Interviewer: The target is a putative Usp family protein from Mycobacteriales: MSVILSYVPTVEGRGALAFGFSEAHMRATDLVVIADGNSASADGFEAELQSAREEADAAGVDYRIARNEPGRSHADNLIDASYDSAAELLVLGMRRRSPVGKLLMGSVAQRVLLEAQCPVVGVKPPVAAEV

The starting binder is a nanobody, numbered sequentially along its chain: QVQLQESGGGLVQAGGSLRLSCAASGNIGSIYRMGWYRQAPGKEREFVASIYSNGRTSYADSVKGRFTISRDNAKNTVYLQMNSLKPEDTAVYYCAVWVNVPGRPPSEDGYWGQGTQVTVSS

Designer: The structures and binding changes all come from computation rather than measurement.

Interviewer: Do R to W at position 33 and P to N at position 106 give the binder better affinity?

Designer: No, poorer predicted affinity. In CDR1, binder R33 forms salt bridges with target E69 and D80, which tryptophan cannot make. In CDR3, P106 rests against target S2 and D84. The variant has no reliable pose, so blaming the lost charge is an inference.

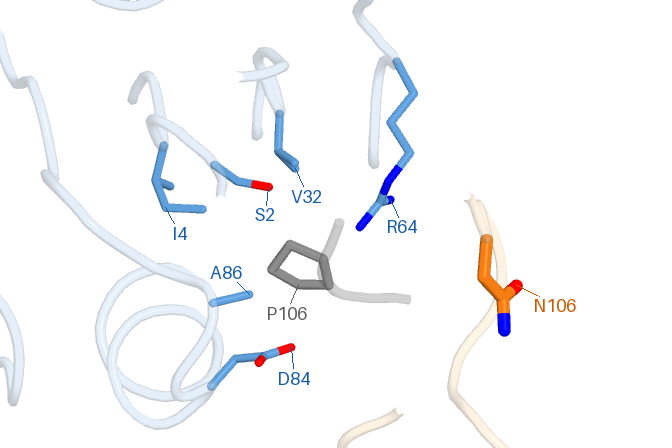
P to N at position 106, overlaid on the earlier pose, with the old side chain gray, the new orange, and target residues including S2 and D84 blue. Here and below, any dashes link polar atoms that lie close in one sampled model; some don't hold up in repeat predictions, and the text doesn't count them.

Interviewer: Does R to A at position 104 impair binding?

Designer: No, predicted binding improves greatly, and this becomes the working design. The CDR3 arginine only grazes target A86, and alanine makes no steady contact, but binder N100 gains hydrogen bonds to target D84 and S85. Removing a long, little-used side chain may let the loop settle.

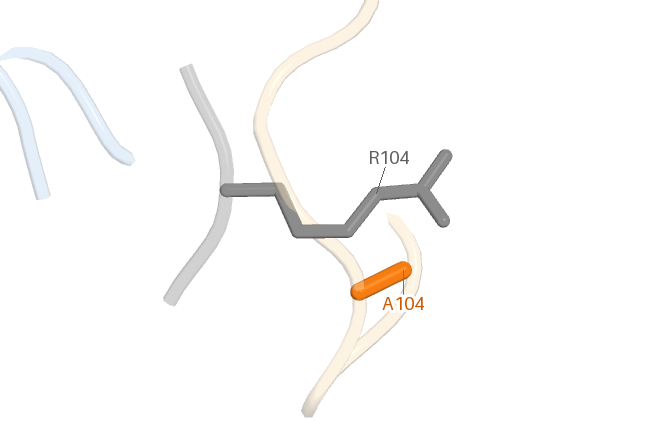
R to A at position 104, with the old binder overlaid on the new pose and no target residue close enough to draw.

Interviewer: Is R to K at position 56, with S to N at position 58, an improvement?

Designer: Yes, a predicted improvement, and both CDR2 mutations stay. R56 only brushes the target, whereas lysine forms a salt bridge with target E115. That may outweigh the hydrogen bonds to target R72 lost at binder positions 58 and 52.

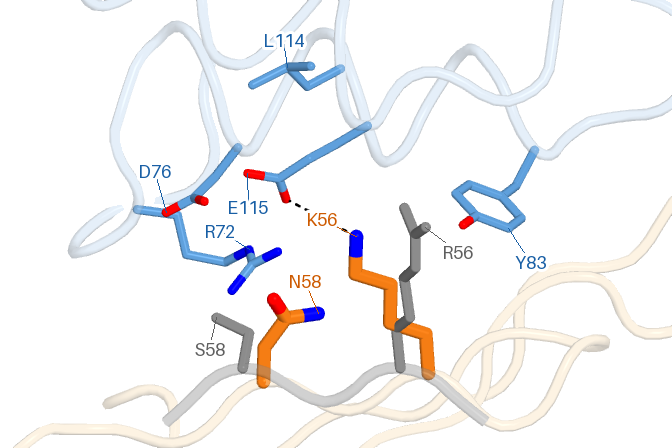
R to K at position 56 and S to N at position 58, with target R72 and E115.

Interviewer: True or false: R to Y at position 33, with Y to P at position 52, strengthens binding.

Designer: False; modelled binding gets far weaker, with no dependable pose. In CDR2, Y52 lies against target helix residues I79, D80 and Y83 and hydrogen-bonds to D80. Both mutations remove partners of that aspartate, and proline may also distort the loop.

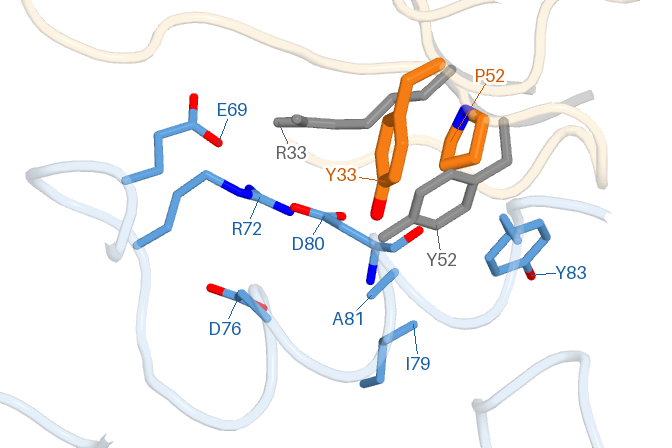
R to Y at position 33 and Y to P at position 52, overlaid near target E69, D80 and Y83.

Interviewer: Do Y to K at position 52 and D to P at position 109 give better affinity?

Designer: No, much poorer predicted affinity, and the pose is uncertain. Binder D109 has no steady target contact, but proline could constrain CDR3, while lysine lacks the flat ring that covers the target helix.

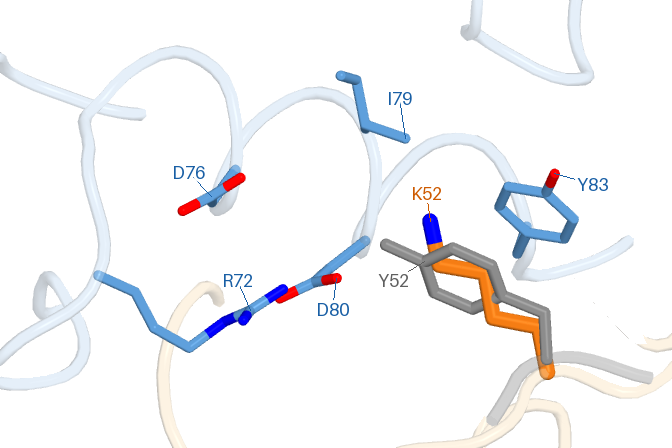
Y to K at position 52, overlaid near target I79, D80 and Y83.

Interviewer: Does Y to K at position 52 impair binding when paired with D to R at position 109?

Designer: Yes, computed binding is badly impaired, again without a trustworthy pose. The shared mutation points toward the lost tyrosine, though neither round isolates it, since both also remove binder D109.

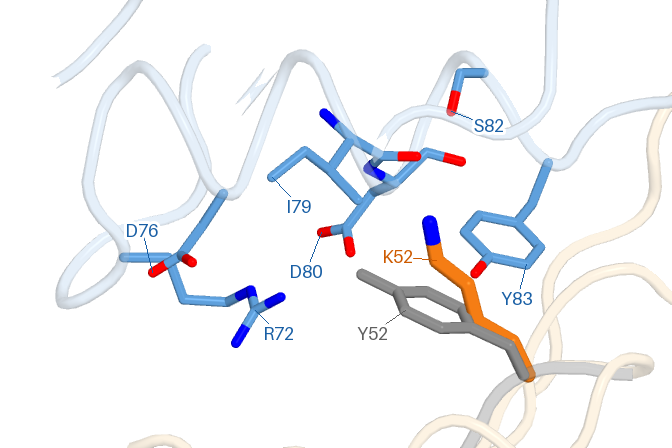
Y to K at position 52, overlaid near target D80, S82 and Y83.

Interviewer: Is S to R at position 50, with E to L at position 108, an improvement?

Designer: No, it's a large predicted step backward. Binder E108 forms a salt bridge with target R64, which leucine cannot keep. S50 skims target R72, where another arginine might be repelled. The new contacts cannot be placed reliably.

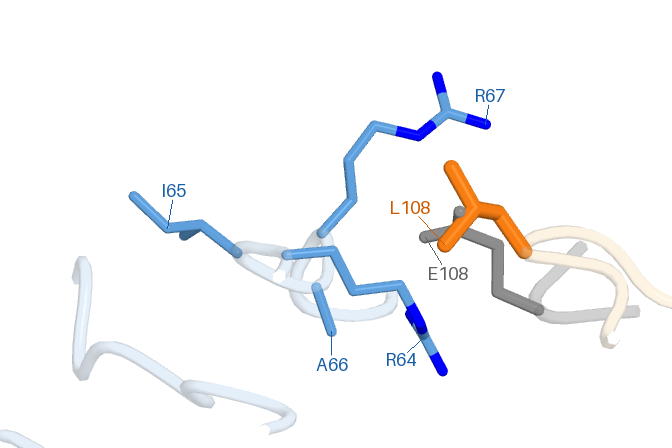
E to L at position 108, overlaid near target R64 and R67.

Interviewer: True or false: R to F at position 33, with E to I at position 108, strengthens binding.

Designer: False; binding is expected to be far weaker, and no clear pose emerges. Two charged side chains become hydrophobic, presumably costing the salt bridges to target E69, D80 and R64.

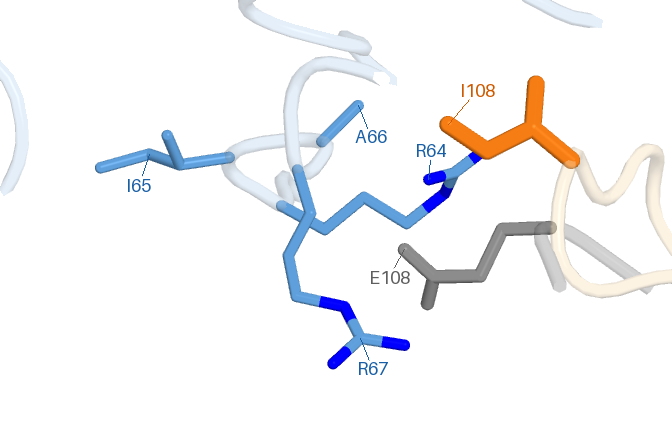
E to I at position 108, overlaid near target R64 and A66.

Interviewer: Do Y to R at position 32 and N to Y at position 58 give better affinity?

Designer: No, far poorer modelled affinity. Like the old tyrosine, R32 sits against target Y83 and D84, and it adds a salt bridge to D84. Y58 hydrogen-bonds to target E115. But binder K56 loses its bridge to that glutamate, and binder N100 loses its hold on that aspartate. The new contacts may simply displace useful ones.

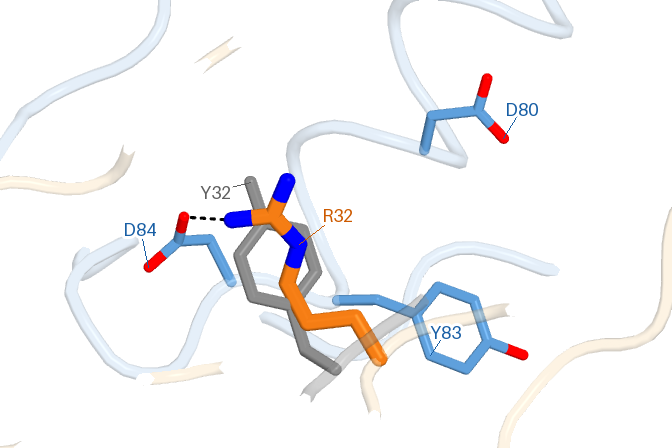
Y to R at position 32, with target Y83 and D84.

Interviewer: Do N to Y at position 54 and E to N at position 108 impair binding?

Designer: Yes, severely, in the prediction. Binder N54 hydrogen-bonds to target Y83, and a bulky ring may not fit there. Position 108 also loses the charge that pairs with target R64. The variant's pose is unresolved.

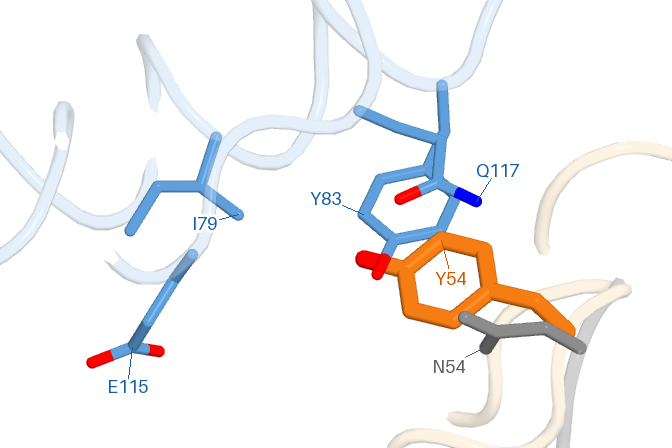
N to Y at position 54, overlaid near target Y83 and Q117.

Interviewer: Is S to D at position 50, with N to D at position 100, an improvement?

Designer: No, a big computed step backward, with no reliable pose. Binder N100 hydrogen-bonds to target D84 and S85. Aspartate lacks its amide donor and probably repels that acidic neighbour, though position 50 may contribute too.

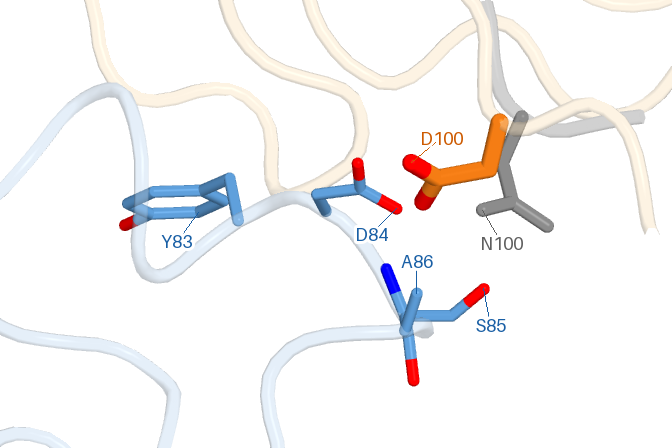
N to D at position 100, overlaid near target D84 and S85.

Interviewer: True or false: R to G at position 33, with D to Y at position 109, strengthens binding.

Designer: False; predicted binding gets much weaker. The pose is uncertain, but glycine has no side chain to offer target E69 and D80, which is a plausible cause.

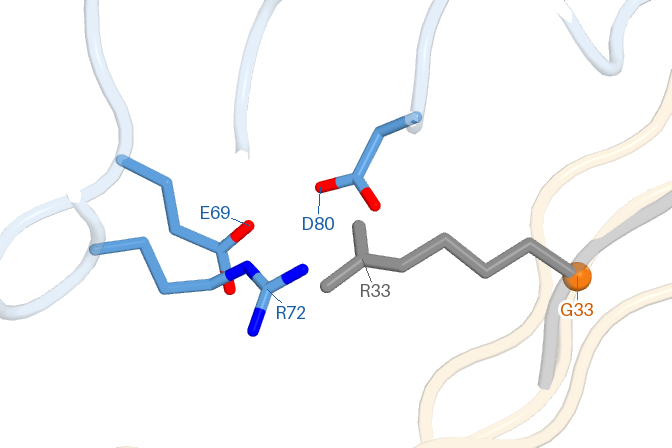
R to G at position 33, overlaid near target E69, R72 and D80.

Interviewer: Do N to S at position 100 and P to L at position 106 give better affinity?

Designer: Yes, better predicted affinity, and both join the working design. Proline now has only marginal contact, whereas leucine reaches target I4, V32, A81, D84 and A87, a largely hydrophobic patch that should suit it. Its backbone hydrogen-bonds to target S2 and R64. S100 still bonds to target D84 and S85, and the backbones of binder A104 and S107 gain bonds to target M1 and D84, respectively. The two mutations' contributions cannot be separated.

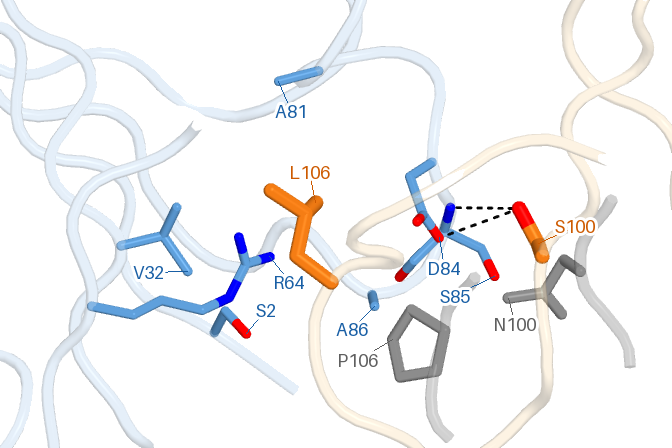
N to S at position 100 and P to L at position 106, with the old binder overlaid on the new pose near target V32, A81 and D84.

Interviewer: Do R to K at position 33 and L to Y at position 106 impair binding?

Designer: No, modelled binding improves, so both are kept. Lysine retains the salt bridges to target E69 and D80, suggesting that positive charge is what matters there. Tyrosine keeps leucine's backbone bonds and most of its packing. Binder E108 gains a hydrogen bond to target R67's backbone, while binder S107 loses its bond.

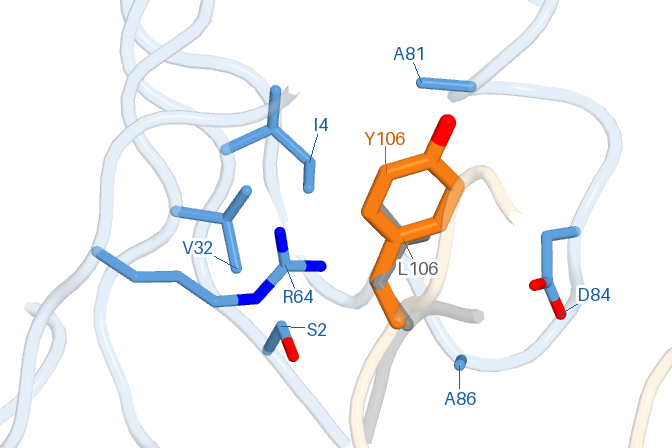
L to Y at position 106, with target I4, V32 and A81.

Interviewer: Is N to Y at position 58, with Y to V at position 106, an improvement?

Designer: No, a major predicted step backward. Valine keeps the backbone bonds but no longer reaches target I4, V32 or A81. Y58 again bonds to target E115, while binder A104 and E108 lose hydrogen bonds to the target's backbone.

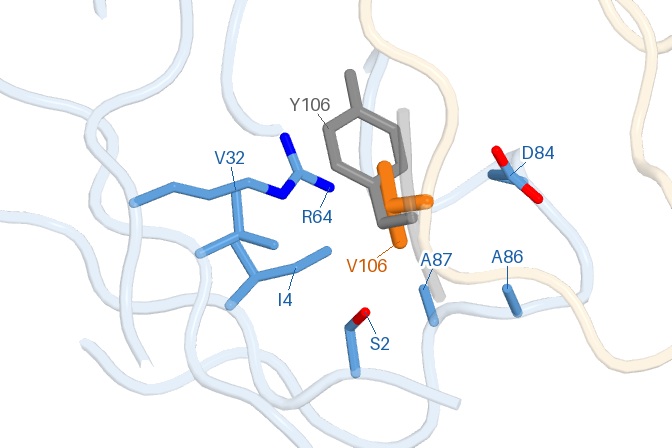
Y to V at position 106, with target I4, V32 and D84.

Interviewer: True or false: P to V at position 105, with Y to V at position 106, strengthens binding.

Designer: False; computed binding gets weaker. V105 presses against target D30, which proline only grazes, but V106 again misses target I4, V32 and A81. Both rounds suggest valine is too short.

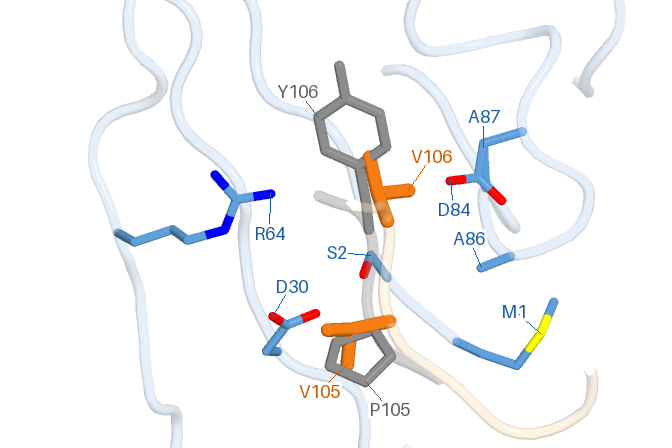
P to V at position 105 and Y to V at position 106, with target S2, D30 and D84.

Interviewer: Do P to A at position 105 and E to Y at position 108 give better affinity?

Designer: No, poorer predicted affinity. Alanine, like proline, makes only glancing contact. Y108 lies against target I65 and A66 and bonds to I65's backbone, but that probably cannot repay the lost salt bridges with target R64 and R67.

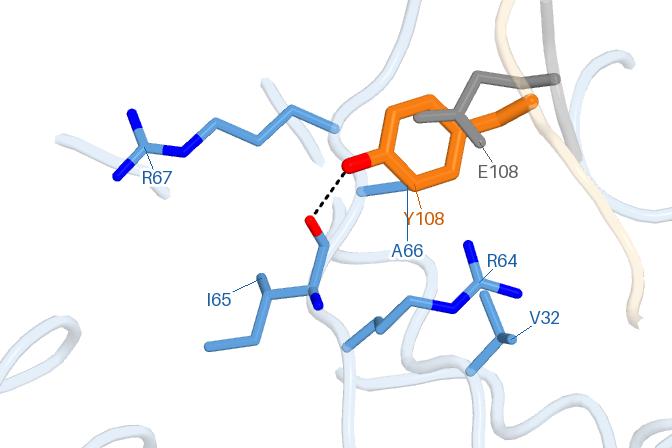
E to Y at position 108, with target R64, I65 and R67.

Interviewer: Which design comes out best?

Designer: The one carrying K33, K56, N58, S100, A104 and Y106, predicted to bind far better than the start: QVQLQESGGGLVQAGGSLRLSCAASGNIGSIYKMGWYRQAPGKEREFVASIYSNGKTNYADSVKGRFTISRDNAKNTVYLQMNSLKPEDTAVYYCAVWVSVPGAPYSEDGYWGQGTQVTVSS

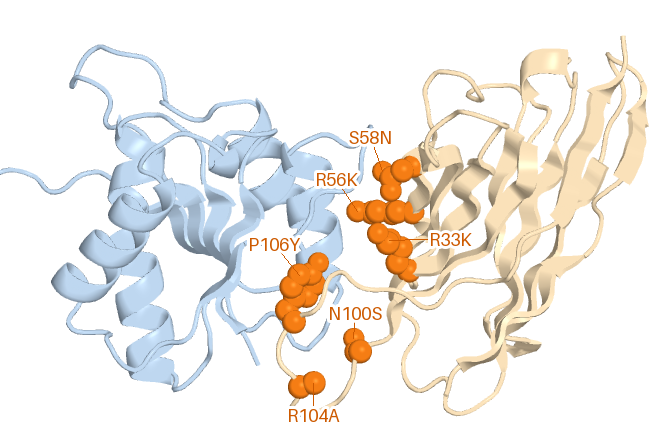
The final complex, with the target pale blue, the binder pale orange and the changed side chains as orange spheres.

Interviewer: What does this target want from a binder?

Designer: The predictions favor complementary charges: a positive side chain at binder position 33 for target E69 and D80, and glutamate at 108 for target R64 and R67. They favor keeping binder Y32, Y52 and N54 around target Y83, and a small, neutral hydrogen-bonding residue at 100 for target D84 and S85. Binder position 106 does best with leucine or tyrosine, long enough to reach target I4, V32 and A81, while 104 prefers alanine to arginine.

They disfavor removing those charges, replacing the ring at 52, and placing tyrosine at 58, aspartate at 100 or valine at 106. Only position 104 is changed alone, so the other preferences are inferred from paired mutations.